Interface changes in a minibinder against a Shimia thalassica acetyltransferase

The target was the ribosomal-protein-alanine acetyltransferase of Shimia thalassica, possibly a single domain of the full protein. The site was a mostly helical surface on which charged residues surround a few hydrophobic ones.

Target sequence: MIPAGVLQFAPSTEASAIELAELRALAMKPGLTRLGRYDDTRVRSRFLETFSPEHTTQVLDNGLLAAFFVLREQDDHLLLDHLYVHPDWQGQNIGRRVINHVIDQSSTKGLPVRLMALKESPANQFYQSCGFHKTGETAFDILYERPLP

Starting binder, 93 residues: MEELFSEEQLSLIERAEATRDEAEFKRLFLRVRRLYREAKEEDPDSEEAKVLEIIFFYFVYLRVRRREAGGGAPVSITIYDFIKSGYYDRWRQ

Computed backbone of the complex, before any changes:
Amino acid sequence: MIPAGVLQFAPSTEASAIELAELRALAMKPGLTRLGRYDDTRVRSRFLETFSPEHTTQVLDNGLLAAFFVLREQDDHLLLDHLYVHPDWQGQNIGRRVINHVIDQSSTKGLPVRLMALKESPANQFYQSCGFHKTGETAFDILYERPLP
Amino acid sequence: MEELFSEEQLSLIERAEATRDEAEFKRLFLRVRRLYREAKEEDPDSEEAKVLEIIFFYFVYLRVRRREAGGGAPVSITIYDFIKSGYYDRWRQ
Repeated sequence: MIPAGVLQFAPSTEASAIELAELRALAMKPGLTRLGRYDDTRVRSRFLETFSPEHTTQVLDNGLLAAFFVLREQDDHLLLDHLYVHPDWQGQNIGRRVINHVIDQSSTKGLPVRLMALKESPANQFYQSCGFHKTGETAFDILYERPLP
Repeated sequence: MEELFSEEQLSLIERAEATRDEAEFKRLFLRVRRLYREAKEEDPDSEEAKVLEIIFFYFVYLRVRRREAGGGAPVSITIYDFIKSGYYDRWRQ
């Protein structure tokens, strides 16, 4: 029995691709719609085309897919490539709980964590609140690193 | 007009268009995804990869439309109608 409010971090498989594509489509729909770029087939195809389960972790709440993220080990850091939270879990600190899990991985592997967030995204304030520090920027993104403790 | 799809490809397409079995549709979908990724990995500019990209995009389209229609009901469309509509060219990127 899984206790209420305890998240499970489970590996993904090739069969996971379909449900993960659905979650990503839900998460991206508001932003893509605002830009006039949302198409239900395209958003799913873009994910399904390249999805590989090796680096993708599912976040389950009582067996339901609340989120997923991609964490890649590089030579000198862990890269948090993607983090998608299902809209029905907004306001339940799922993102922060995922970051805490990633921080545990960072400590275990002895590598800092890096990520990028789009400029002017509310994600910037979120990552800063999680201990990430700006290390640079590109034309469209702010670069972040959370150093080893 | 030249045949665009192989007999094997047409068989997959026609079965996906007709089936009322969601488990069968899922198996066909995952097979097309695998074929496309393998072809693209070998040579993304090959005619096979290009044709499989169209089929793959179409299968995603079918899946979305079947869910809208009430979970597994066939959609009254063929891949030729899909291509002719221009939908793939507009949204493939």

The site included the target's E14, A15 and I18 and its stretch from D39 to S52. The binder faced it with helices 2, 3 and 5. Each variant was made from the best design so far, called the reference. All structures and binding outcomes here were computed, and none was measured.

Variant 1. R65T replaced an arginine on binder helix 3 that formed a salt bridge with the target's D40. Judged against the reference, the predicted hold on the target was looser. T65 made no steady contact, probably because threonine is too short and has no charge to pair with the aspartate. A new salt bridge from binder R92, which also lay near the like-charged target R46, to target E49 did not make up the loss.

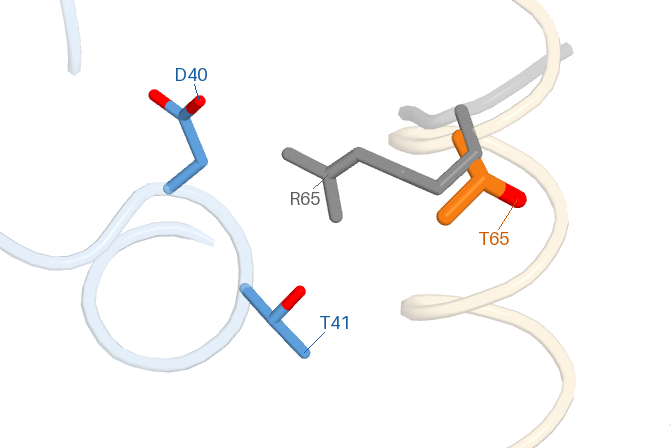
R65T beside target D40 and T41, with the old side chain in gray, the new one in orange and target residues in blue. Dashes in these pictures mark polar contacts in a single prediction; the description keeps to bonds found in a majority of the models.

Variant 2. R37F changed a helix 2 arginine that paired with target E14 and hydrogen-bonded to the backbone of target F51. The predicted affinity trailed that of the reference by a wide margin. F37 rested against target E49 but could make neither polar interaction, which likely explains much of the loss. The binder's K40 and R63 also lost their salt bridges to target E49 and E22.

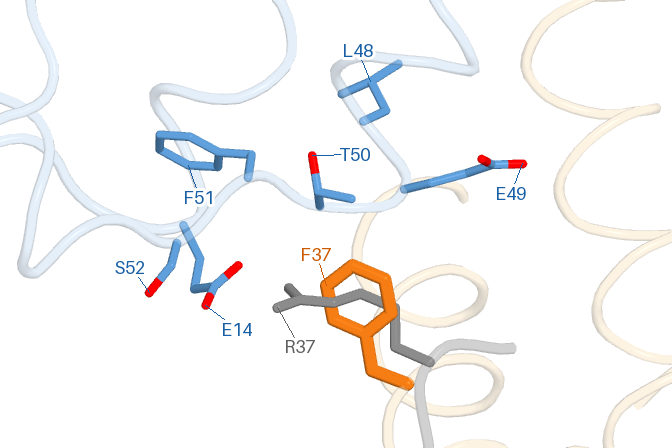
R37F with target E14 and L48 through S52.

Variant 3. V60L lengthened a helix 3 side chain that lay against target T41. The modelled engagement with the target was severely impaired. No reliable bound arrangement emerged, so the new contacts could not be read. Valine may already have filled the available space, leaving leucine to push the helices apart.

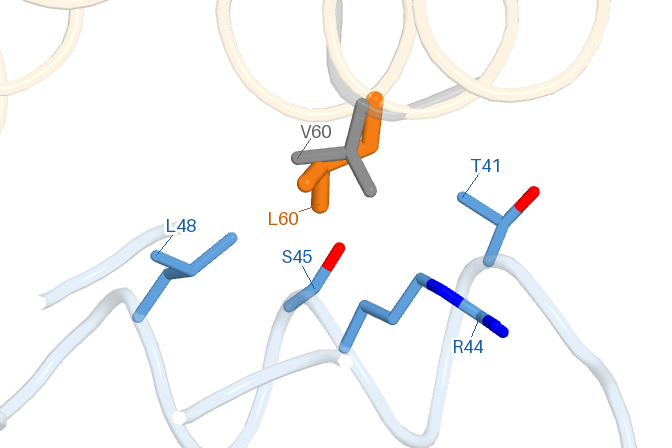
V60L laid onto the reference's pose, with target T41, R44, S45 and L48.

Variant 4. Y36P replaced a helix 2 tyrosine that leaned on target E49 and hydrogen-bonded to it. The prediction marked this change as strongly affinity-reducing, and the binder's position became uncertain. Proline lacks both the ring and the hydroxyl of tyrosine, and it probably also distorted the helix carrying binder R33 and R37.

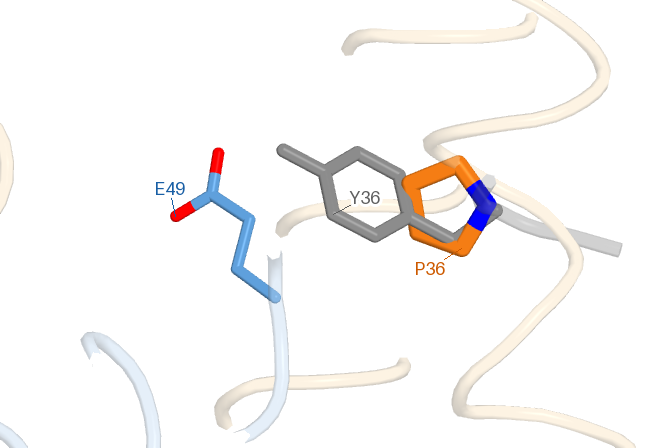
Y36P superimposed on the reference's pose, beside target E49.

Variant 5. Y87K changed a helix 5 tyrosine that hydrogen-bonded to target D39 and T41 and sat against T41. In predicted binding, the advantage went to the variant, which became the reference. K87 had no steady contact, but binder R33, F57 and W91 gained packing against target A17, E49 and T41, respectively. Removing the ring may have let the binder settle differently, and a positive charge may suit the nearby target aspartates.

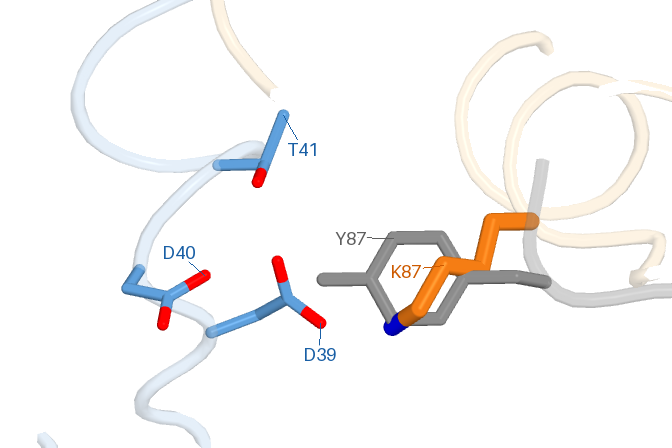
Y87K with target D39, D40 and T41.

Variant 6. I77Y, made on the Y87K background, changed a binder loop residue that had no steady contact with the target. The variant was predicted to bind far worse and was dropped. Y77 stayed clear of the target too, yet binder R37 lost its bond to the target's F51 backbone and binder R65 its bridge to target D40. Local contacts did not explain this, though an effect on the binder's own fold was possible.

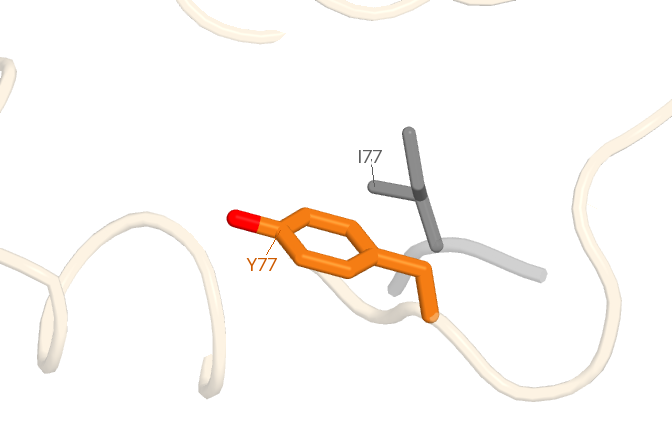
I77Y, with no target residue close enough to be drawn.

Variant 7. L30R replaced a helix 2 leucine that nestled against target A15 and I18. Its computed hold was much looser than the reference's, and the model could not place the binder with confidence. A long, charged side chain was probably a poor match for this small nonpolar patch, even with target E14 nearby.

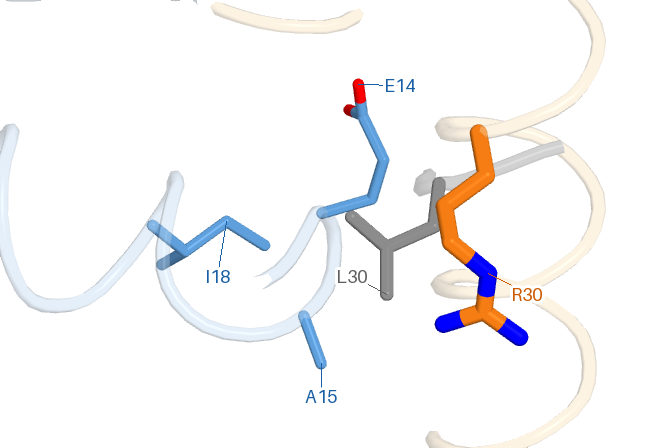
L30R with target E14, A15 and I18.

Variant 8. R37H changed the helix 2 arginine that, in this reference, hydrogen-bonded to the backbone of target E49 and F51. The expected affinity fell far below that of the reference, and no dependable complex was obtained. Histidine is shorter than arginine and mostly uncharged. Together with R37F, this suggested that the position needed arginine's reach and its ability to donate hydrogen bonds to backbone carbonyls.

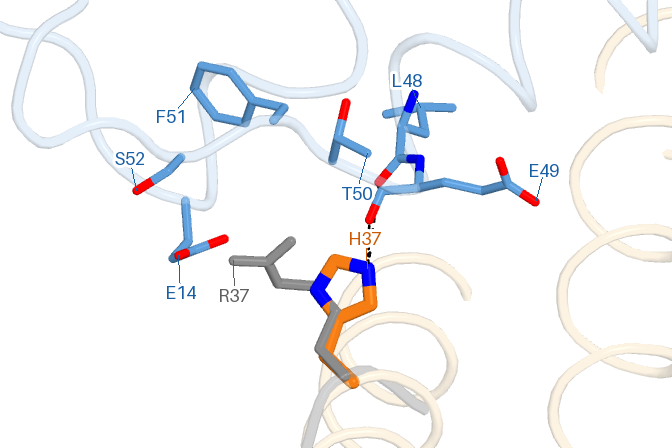
R37H with target E14 and L48 through S52.

Variant 9. Y36V replaced the helix 2 tyrosine, which by then only grazed target E49. Engagement was predicted to be greatly impaired, with no well-defined binding mode. So light a contact did not account for so large a loss. Valine, like proline, favors helices less than tyrosine does and lacks its ring, so Y36 may have supported the binder's own structure.

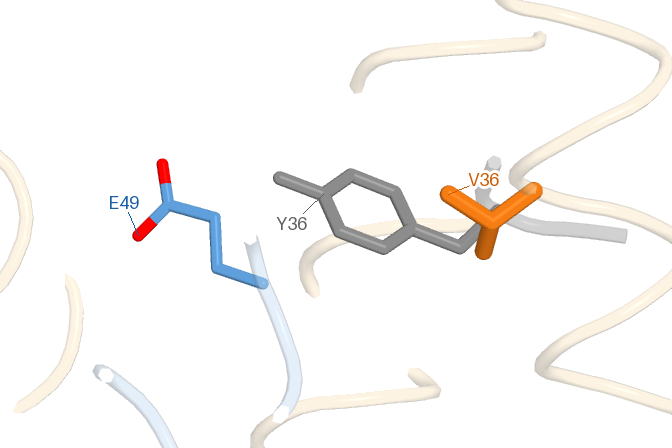
Y36V beside target E49.

Variant 10. F29Y added a hydroxyl to the helix 2 ring that lay against target I18 and L48. The model classed the change as sharply affinity-reducing and found no convincing placement for the binder. The hydroxyl may have crowded this hydrophobic spot or been buried there without a hydrogen-bonding partner.

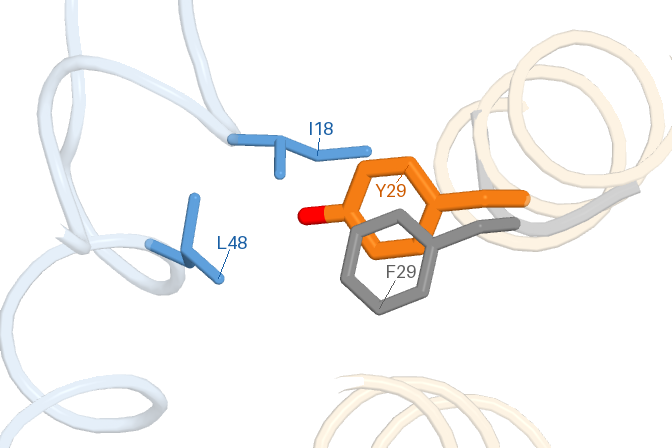
F29Y with target I18 and L48.

Variant 11. W91L shrank a helix 5 residue that covered target D39, T41 and R42 and bonded to target R46 through its backbone. The predicted binding comparison favored the variant, and Y87K/W91L became the reference. L91 kept the packing on T41 and R42, while the backbone of binder R90 gained a hydrogen bond to target R42 and binder Y36 regained one to target E49. The smaller side chain may have allowed a better fit at this edge.

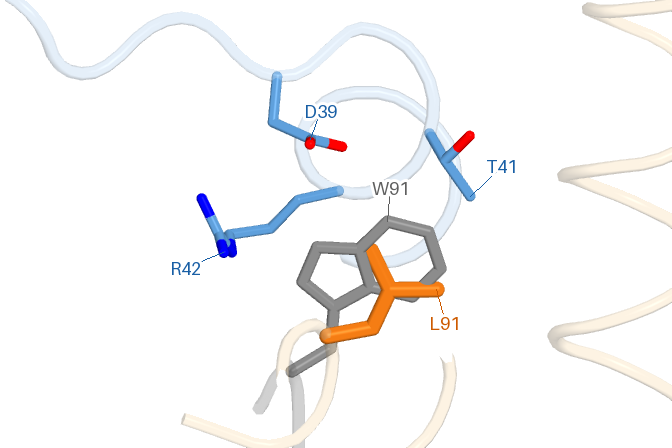
W91L with target D39, T41 and R42.

Variant 12. R63I replaced a helix 3 arginine that touched target I18. Its salt bridge to target E22 in the starting design was no longer present. The variant was predicted to bind better and was kept, making Y87K/W91L/R63I the reference. I63 also packed on I18, and isoleucine probably suited that nonpolar neighbor better than an unpaired charge did. Binder V60 gained contact with target L48, binder K26 moved from target I18 to A15, and binder L30 lost contact with both.

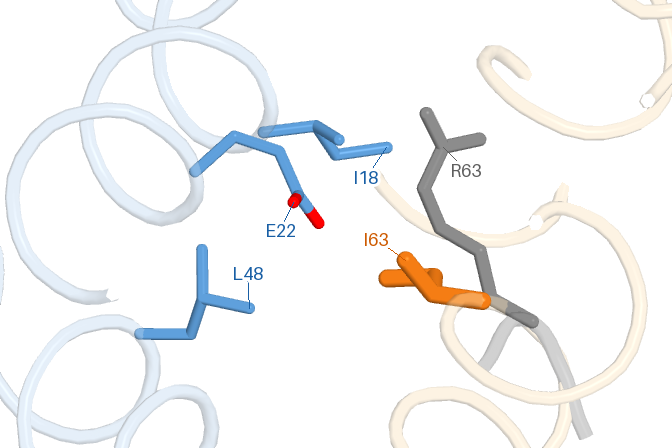
R63I with target I18, E22 and L48.

Variant 13. V60F enlarged the helix 3 valine, by then surrounded by target T41, R44, S45 and L48. Against the reference, the modelled hold was far looser, and the complex could not be resolved with confidence. As with V60L, the likely cause was too much bulk where the two helices met closely.

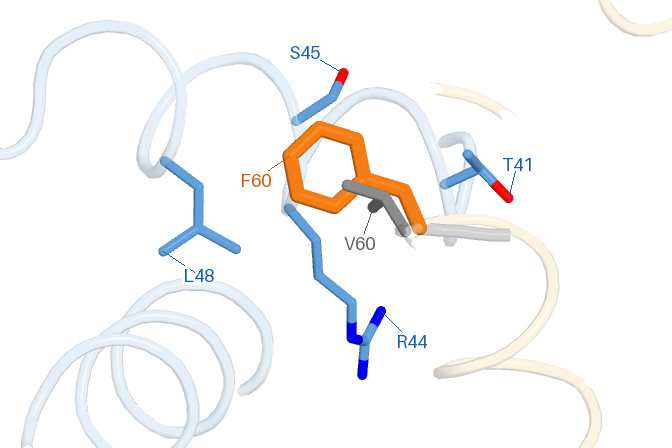
V60F with target T41, R44, S45 and L48.

Variant 14. F56V replaced a helix 3 ring that rested on target L48 and E49. The computed affinity was well short of the reference's, and no trustworthy bound structure resulted. Valine was probably too short to cover L48, leaving a gap near the center of the interface.

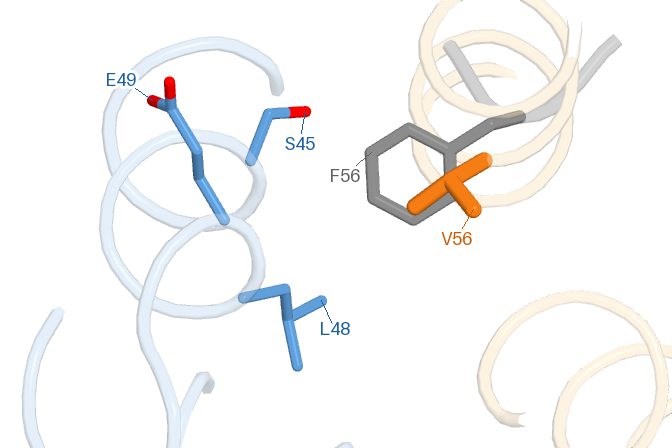
F56V with target S45, L48 and E49.

Variant 15. F29A removed the helix 2 ring from its place against target I18 and L48. Predicted engagement was roughly preserved, and the reference stood. A29 only brushed I18, but binder K26 and L30 moved back onto that residue and may have compensated. Read alongside F29Y, this suggested that the position tolerated lost bulk much better than an added hydroxyl.

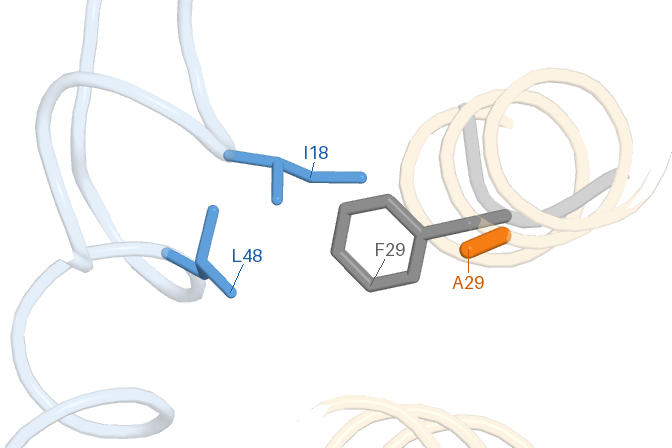
F29A with target I18 and L48.

The best design was Y87K/W91L/R63I. It was predicted to bind far better than the start, with a confidently modelled interface in which binder K87 now paired with target D39 and binder R67 with target E22.

Final binder: MEELFSEEQLSLIERAEATRDEAEFKRLFLRVRRLYREAKEEDPDSEEAKVLEIIFFYFVYLIVRRREAGGGAPVSITIYDFIKSGKYDRLRQ

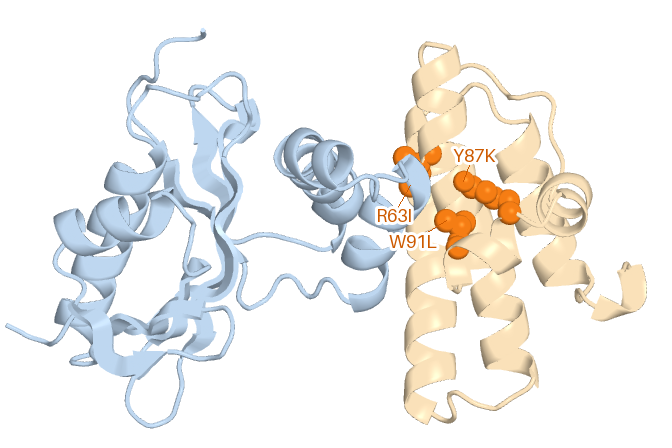
The final complex, with the target in pale blue, the binder in pale orange and the side chains that differ from the start as orange spheres.

For this target, the predictions favored a closely fitted nonpolar center over its I18 and L48: a large ring at binder position 56, a small valine at 60 and isoleucine at 63. Binder position 29 accepted phenylalanine or alanine, and leucine fared much better than arginine at 30. Around that center, they favored positive side chains facing the target's acidic residues, notably R37, which reached target E14 and the F51 backbone, and R65, which paired with target D40. Binder R33 and K40 made salt bridges to target E14 and E49 but were never varied. On helix 5, lysine at 87 and leucine at 91 were preferred to the original aromatics.

The predictions argued against extra bulk at binder position 60, a hydroxyl on the ring at 29, a small side chain at 56 and loss of the arginines at 37 and 65. They also favored keeping the binder's Y36 and I77, whose replacement was costly even when they had little or no contact with the target.